The starting design is a 77-residue minibinder that lays its first and fourth helices against a mostly helical, largely nonpolar face of the Streptomyces sulfopyruvate decarboxylase subunit alpha. Every structure and outcome here is a computed view of that interface, with nothing measured at the bench.

Target sequence: MTDIASVLTTWCPDLCVATPCGVLAPLLGRLQEHHSGFRYVHREDNAVALAVGTALAGGRGAVLMQNSGFGQSVNVLASLVEPFDVPLGLVVSMRGTGVDGTRENRGMGRVTIPVLEHLGLPWRMLGGDDQHSAVTWFETMLADRAGPAVLLVPPESFGWSAAQ

Starting binder: GREEELKDKAIEFFARIIADDSGKDEEEVKKLLKAIAENPDDDDDKEYFAKLFGDYYFGVSDNALIAFKSFLELLSR

This is the structural model for those sequences.
Amino acid sequence: MTDIASVLTTWCPDLCVATPCGVLAPLLGRLQEHHSGFRYVHREDNAVALAVGTALAGGRGAVLMQNSGFGQSVNVLASLVEPFDVPLGLVVSMRGTGVDGTRENRGMGRVTIPVLEHLGLPWRMLGGDDQHSAVTWFETMLADRAGPAVLLVPPESFGWSAAQ
Amino acid sequence: GREEELKDKAIEFFARIIADDSGKDEEEVKKLLKAIAENPDDDDDKEYFAKLFGDYYFGVSDNALIAFKSFLELLSR
């Protein structure tokens, strides 16, 4: 399996920012150890704005967040990313889906993909049925600076489980 | 040069977005962005922003300003 941390370190060297997320924690830990530009930020929409500026200067950046943060970022994605095909990577954990029955996450679990579709943002789910892996697709989009690319991460992808 | 042309294009791009979103005068927004580009780390830019937009502004204009500062940071590398 292609290592997402290695993909981001190779193809997004100029910016790699995240908000904390339990589902993504193993990946965030690897990025903190291996990506010299990795850092946490306070707000997801501001993280997206940082990646927009990086891209417009010709750089390569990525943002990692929970799908609640994706919901908070809809405005900046609709206004500053999609209309201009801004090349950036977005890694979004899918709280409220699959093994994650957490009640307060159900709403974003239901609406994340429909919102991505309405925004016109291309996405792939990690561990989907495609003959090509979602990670290979994501790496290609980043390497080519082809536009915005969203990698969705199911709750169980890195060993996360609900308490008890 | 080429860097100055990129900065000018970015100023035009972000100033139009910010002015349209906020209802502020586009030329005043350009003045702000030019001042930021001249001294990206100057605390006076924060005060100038407050004068133009007030302390409570949110939305796309705030995201556009963050994007512009990130653009300047990378361009200077």

From helix 1, the binder's F13, F14 and I17 cover target L56, L80 and F84. Along helix 4, V60 meets target S79 and L80, N63 meets V76, and I66, A67, S70, F71 and L74 follow the target helix from N46 to A57. Binder S70 hydrogen-bonds to target T54 and the backbone of L50, and the terminal R77 forms a salt bridge with target D14. Each variant is built on the best design so far, the template, and compared with it.

For binding to the target, F13P/L74H is predicted to be severely detrimental. Binder F13 normally rests on target L56 and F84, and L74 on D14, T54 and A57, but this variant cannot be placed reliably. Proline may disrupt helix 1, though the histidine could share the blame.

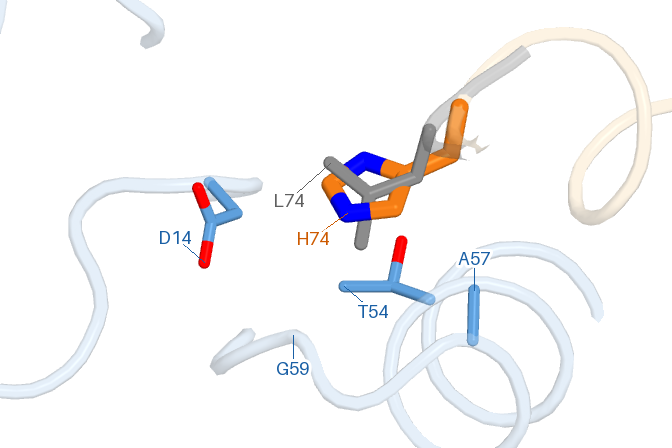
L74H overlaid on the template's pose near target D14, T54, A57 and G59, with the old side chain gray, the new one orange and target residues blue. Dashes in these pictures mark polar contacts in a single prediction; a bond that most other predictions lack is treated as absent in the text.

The A67S/F71P variant's predicted affinity is far lower than the template's. Binder A67 sits against target A49 and V52, and F71 spans G53, L56 and A57; with both replaced, no dependable pose emerges. Proline removes both the ring and a backbone hydrogen-bond donor within helix 4, making it the likelier culprit.

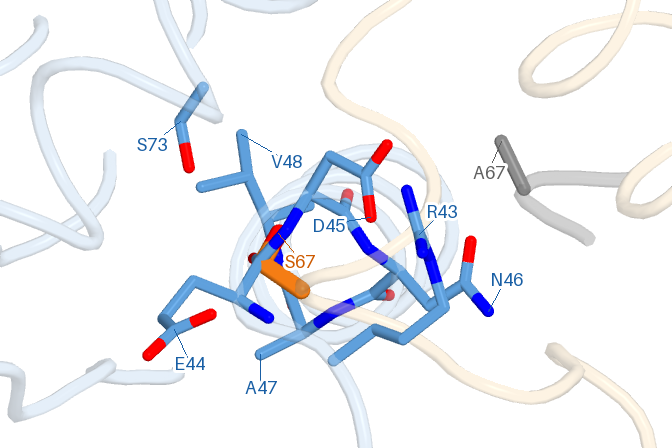
A67S overlaid on the template's pose, with target R43 through V48 and S73.

Mutant F58R has enhanced binding in the prediction and becomes the template. Neither side chain at this binder loop position keeps a steady hold on the target, so the contacts do not explain the gain.

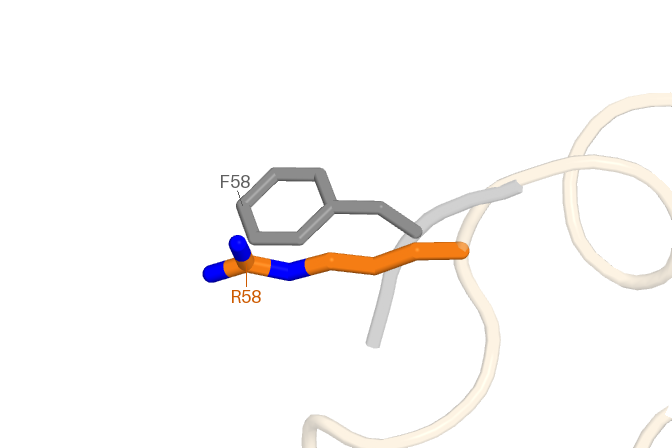
F58R, with no target residue near enough to draw.

L74R/R77F is modelled as a much worse binder. R74 pairs with target D14 and still touches A57, but loses the leucine's contact with T54. Binder F77 gives up the hydrogen bond that R77 makes to the D14 backbone and finds no lasting partner. The new salt bridge apparently cannot cover these losses.

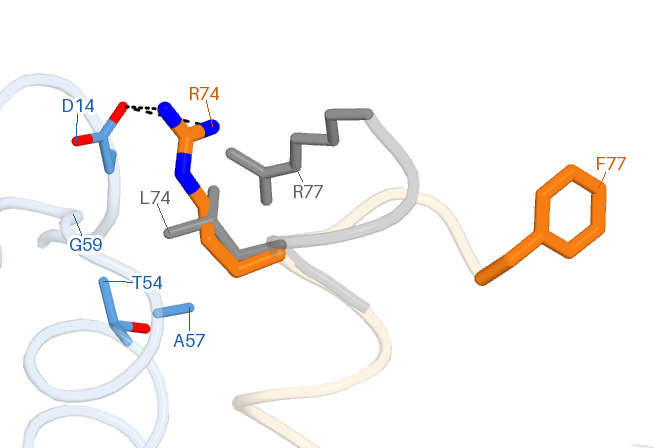
L74R/R77F beside target D14, T54, A57 and G59.

For F13D/I66L/F71M, the computed consequence for complex formation is a large loss. Binder L66 and M71 keep their predecessors' partners, but D13 lets go of target L56 and F84, and binder S70 loses its hydrogen bond to T54. A carboxylate is probably a poor match for that greasy patch, although its effect is not isolated.

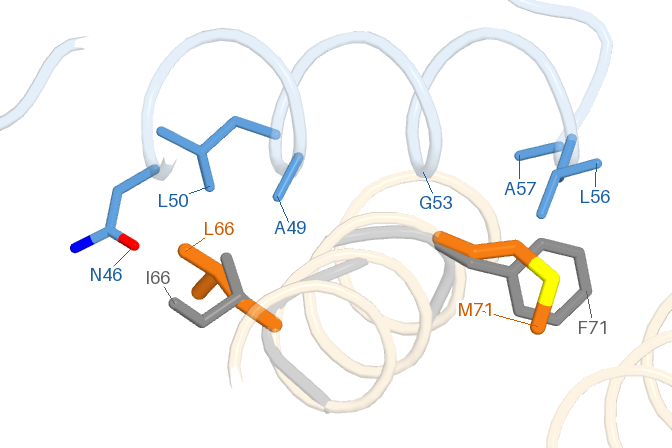
F71M and I66L against target N46, A49, L50, G53, L56 and A57.

V60I/L74Y is predicted to benefit binding, and both replacements join the template. With one more carbon, binder I60 keeps target S79 and L80 and also reaches N75 and V76. Y74 retains the leucine's partners and extends over target G58 and G59, while binder S70 gains a hydrogen bond to the T54 backbone. Fuller coverage at either end of helix 4 could account for the improvement.

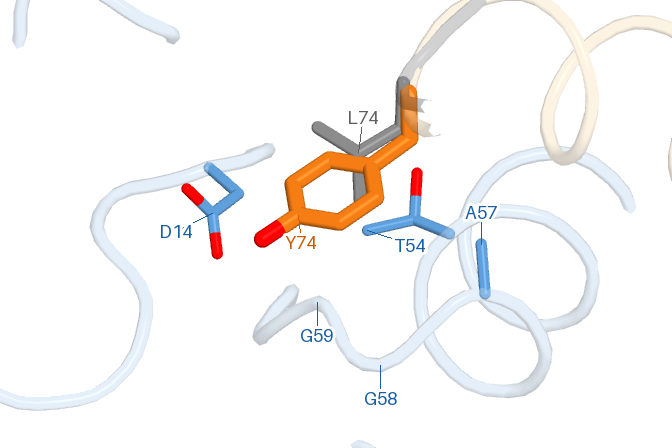
L74Y beside target D14, T54, A57, G58 and G59.

The expected affinity of F14E/E73L/R77G is far below the template's, and its placement is uncertain. The replacements put a charge where binder F14 meets target L56 and remove the arginine that bonds to the D14 backbone. Binder E73 only grazes target R39, so the other two changes look more suspect.

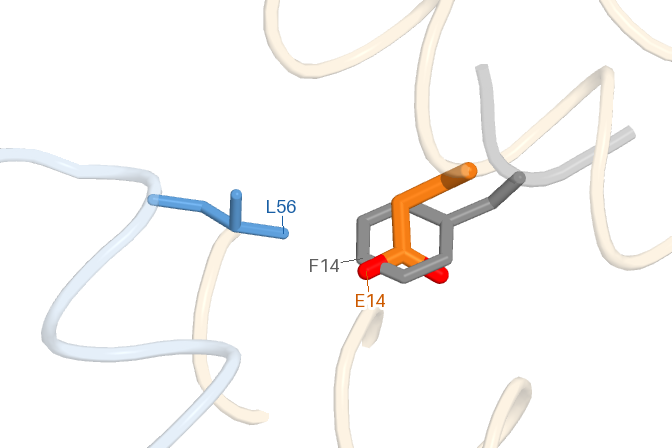
F14E next to target L56.

Mutant I66M/F71I shows diminished binding in the model. M66 still lies on target N46, A49 and L50, but I71 keeps only G53 and A57, falling short of L56, and binder I17 loses target F84. New contacts from binder L6 to A57 and from R77 to D14, including a salt bridge, seem not to compensate for the thinner hydrophobic packing.

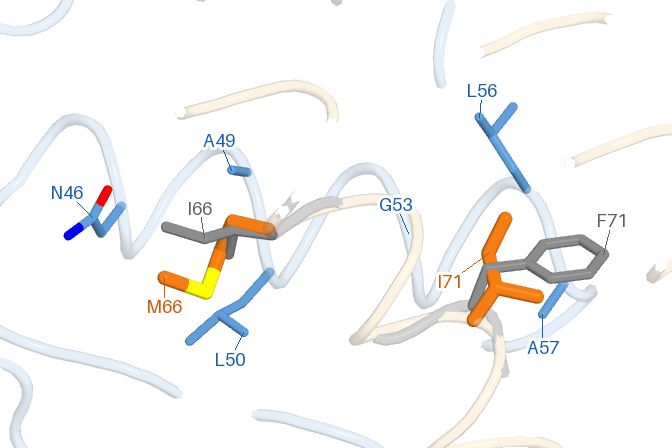
F71I and I66M against target N46, A49, L50, G53, L56 and A57.

I66Q/A67K gives a far worse predicted binder, with no trustworthy pose. In the template, these neighbours fit against target N46, A49, L50 and V52. Both replacements are polar, and lysine probably needs much more room than alanine leaves it.

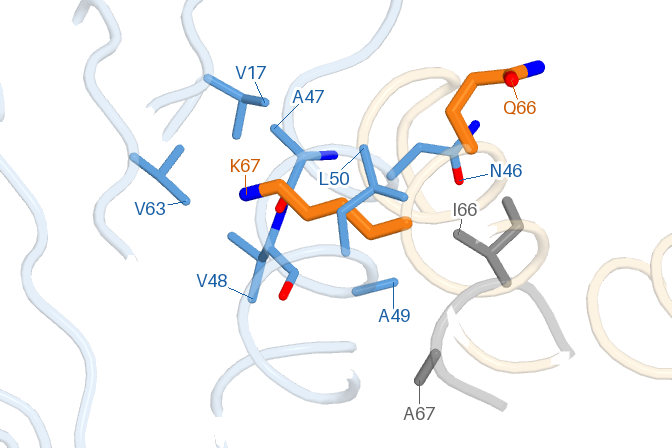
A67K and I66Q overlaid on the template's pose, with target V17, N46 through L50, and V63.

S70D brings a large computed loss in complex formation. The binder's serine nestles against target L50 and G53, hydrogen-bonding to the L50 and T54 backbones and the T54 side chain; the aspartate variant has no convincing placement. Aspartate is larger, charged and lacks a donor hydroxyl, any of which could matter in so close a fit.

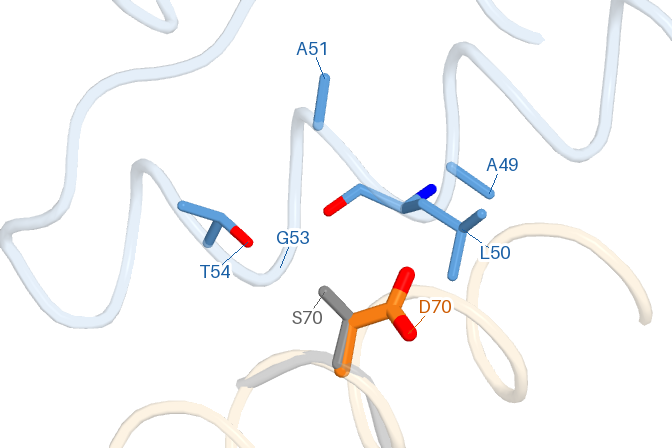
S70D overlaid on the template's pose among target A49, L50, A51, G53 and T54.

For binding, I60Y is predicted to be detrimental. Binder I60 fits among target N75, V76, S79 and L80, whereas tyrosine makes no persistent contact. The ring is presumably too bulky for a site that accommodates valine and isoleucine.

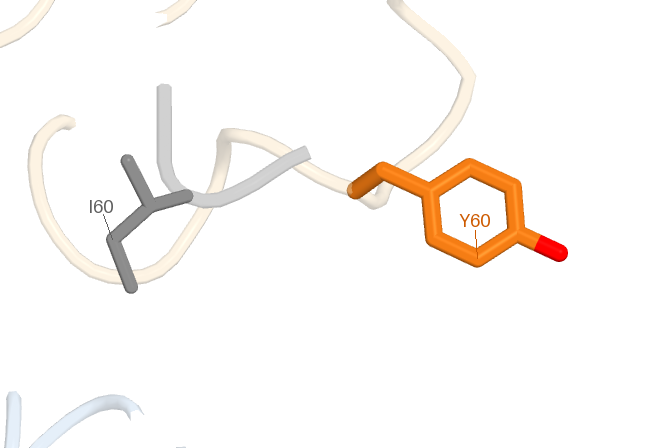
I60Y, with the template overlaid on the variant's pose and no target residue near enough to draw.

The F13Y/I17A variant's modelled affinity is much lower than the template's. Binder Y13 keeps target F84 but trades L56 for L80, while A17 no longer reaches L80 or F84. Binder R77 also loses its hydrogen bond to the D14 backbone. The tyrosine may be shifting into the space isoleucine vacates, leaving the patch less well covered.

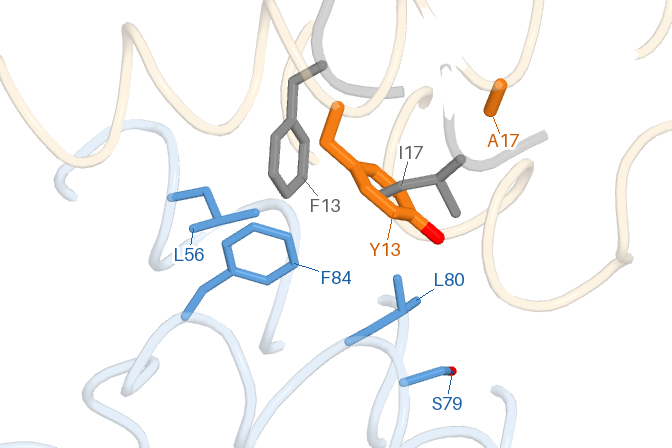
F13Y/I17A near target L56, S79, L80 and F84.

In mutant I60L/Y74F, predicted binding is sharply diminished. Leucine moves the branch point of the side chain lodged by target V76 and L80, and phenylalanine removes the hydroxyl from the ring lying over target D14, T54 and A57 through G59. Without a reliable pose, the contacts cannot explain why such modest changes cost so much.

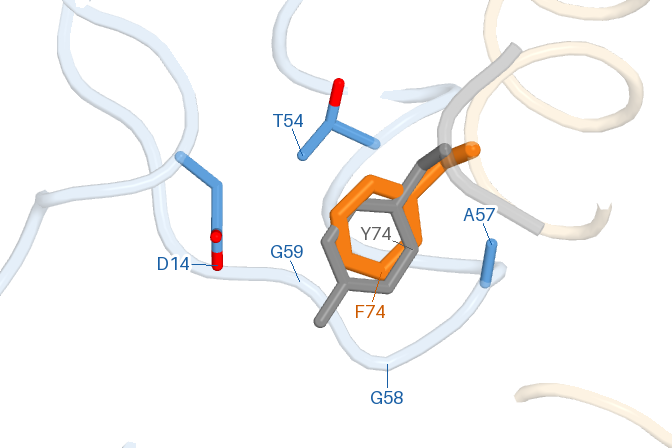
Y74F beside target D14, T54, A57, G58 and G59.

I60L/F71L/E73Q is computed to be a much worse binder, again with no settled placement. It removes the binder's ring from target G53, L56 and A57 and alters a marginal contact with R39. Sharing I60L with the previous variant suggests that branching at position 60 matters, but leucine is never tested there alone.

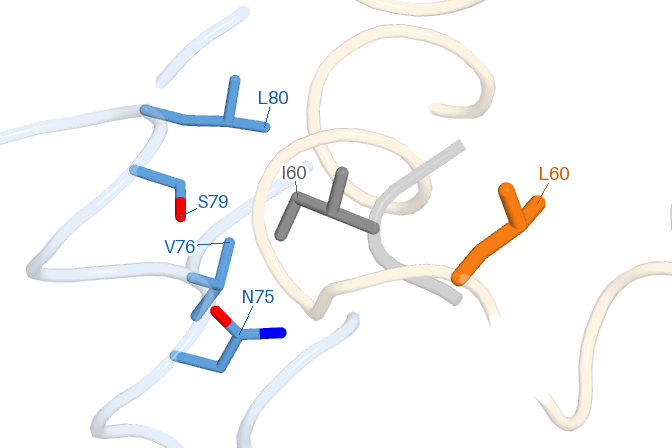
I60L overlaid on the template's pose among target N75, V76, S79 and L80.

For E3K/N63L/F71Y, the predicted consequence is a gain in complex formation, and all three are carried forward. Binder L63 trades the asparagine's hydrogen bond to target N46 for packing against D45 and A49, and keeps V76, which binder I60 now relinquishes. Y71 covers the same target residues as the phenylalanine, and K3 has no stable contact. The leucine's added nonpolar surface is a plausible cause, though the three cannot be separated.

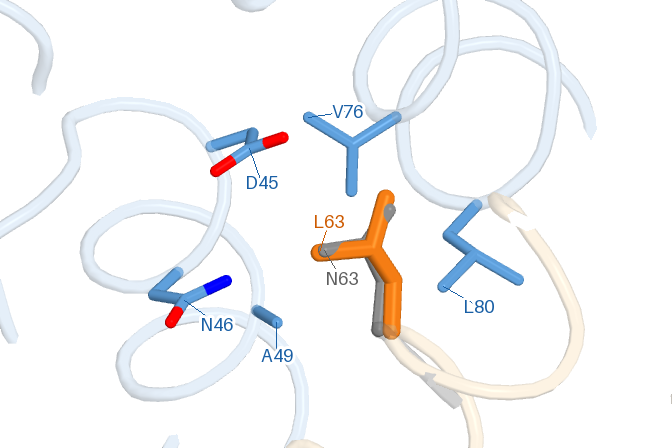
N63L among target D45, N46, A49, V76 and L80.

Y57P/Y74E is predicted to be beneficial for binding, and both replacements are kept. Binder loop position 57 has no consistent target contact before or after. E74 retains target D14, A57 and G59 and exchanges G58 for T54, but brings its negative charge close to D14. The contacts do not readily explain the gain; proline might help by stiffening the loop.

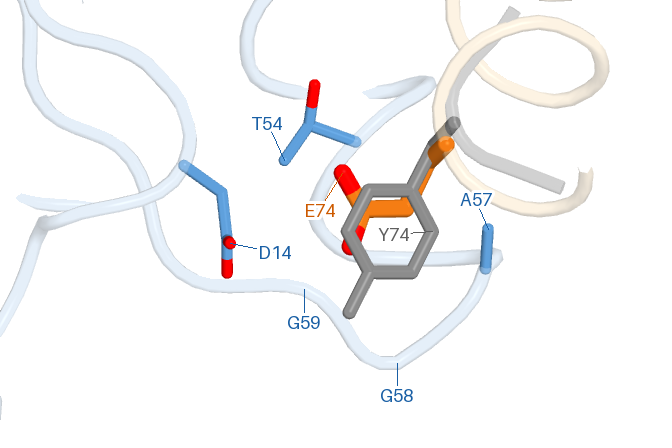
Y74E beside target D14, T54, A57, G58 and G59.

The best design overall carries E3K/Y57P/F58R/V60I/N63L/F71Y/L74E. It is predicted to bind far better than the start, with a confidently modelled interface.

Final binder: GRKEELKDKAIEFFARIIADDSGKDEEEVKKLLKAIAENPDDDDDKEYFAKLFGDYPRGISDLALIAFKSYLEELSR

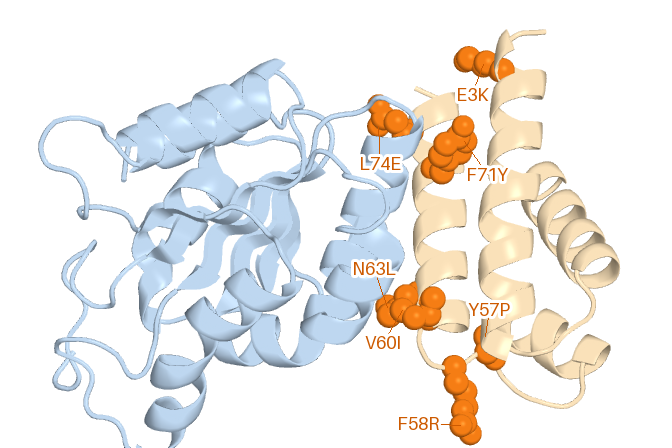
The final complex, with the target pale blue, the binder pale orange and side chains that differ from the start as orange spheres.

The predictions favor a hydrophobic binder face around a small polar anchor. On helix 1, that means keeping F13, F14 and I17 over target L56, L80 and F84. On helix 4, it means a beta-branched residue at 60, leucine at 63, isoleucine at 66, a small residue at 67 and an aromatic ring at 71, with S70 hydrogen-bonding to target L50 and T54. Binder position 74 accepts leucine, tyrosine or glutamate in the backgrounds tried, and every improved design keeps R77, which engages target D14. The favored loop carries P57 and R58, though neither holds the target directly.

The clearest things to avoid are aspartate at binder position 70 and tyrosine at 60, each tested alone. On the weaker evidence of combined replacements, the predictions also disfavor proline within the contact helices, charge at 13, 14 or 67, a shortened side chain at 17, leucine at 60, and loss of the ring at 71 or the arginine at 77.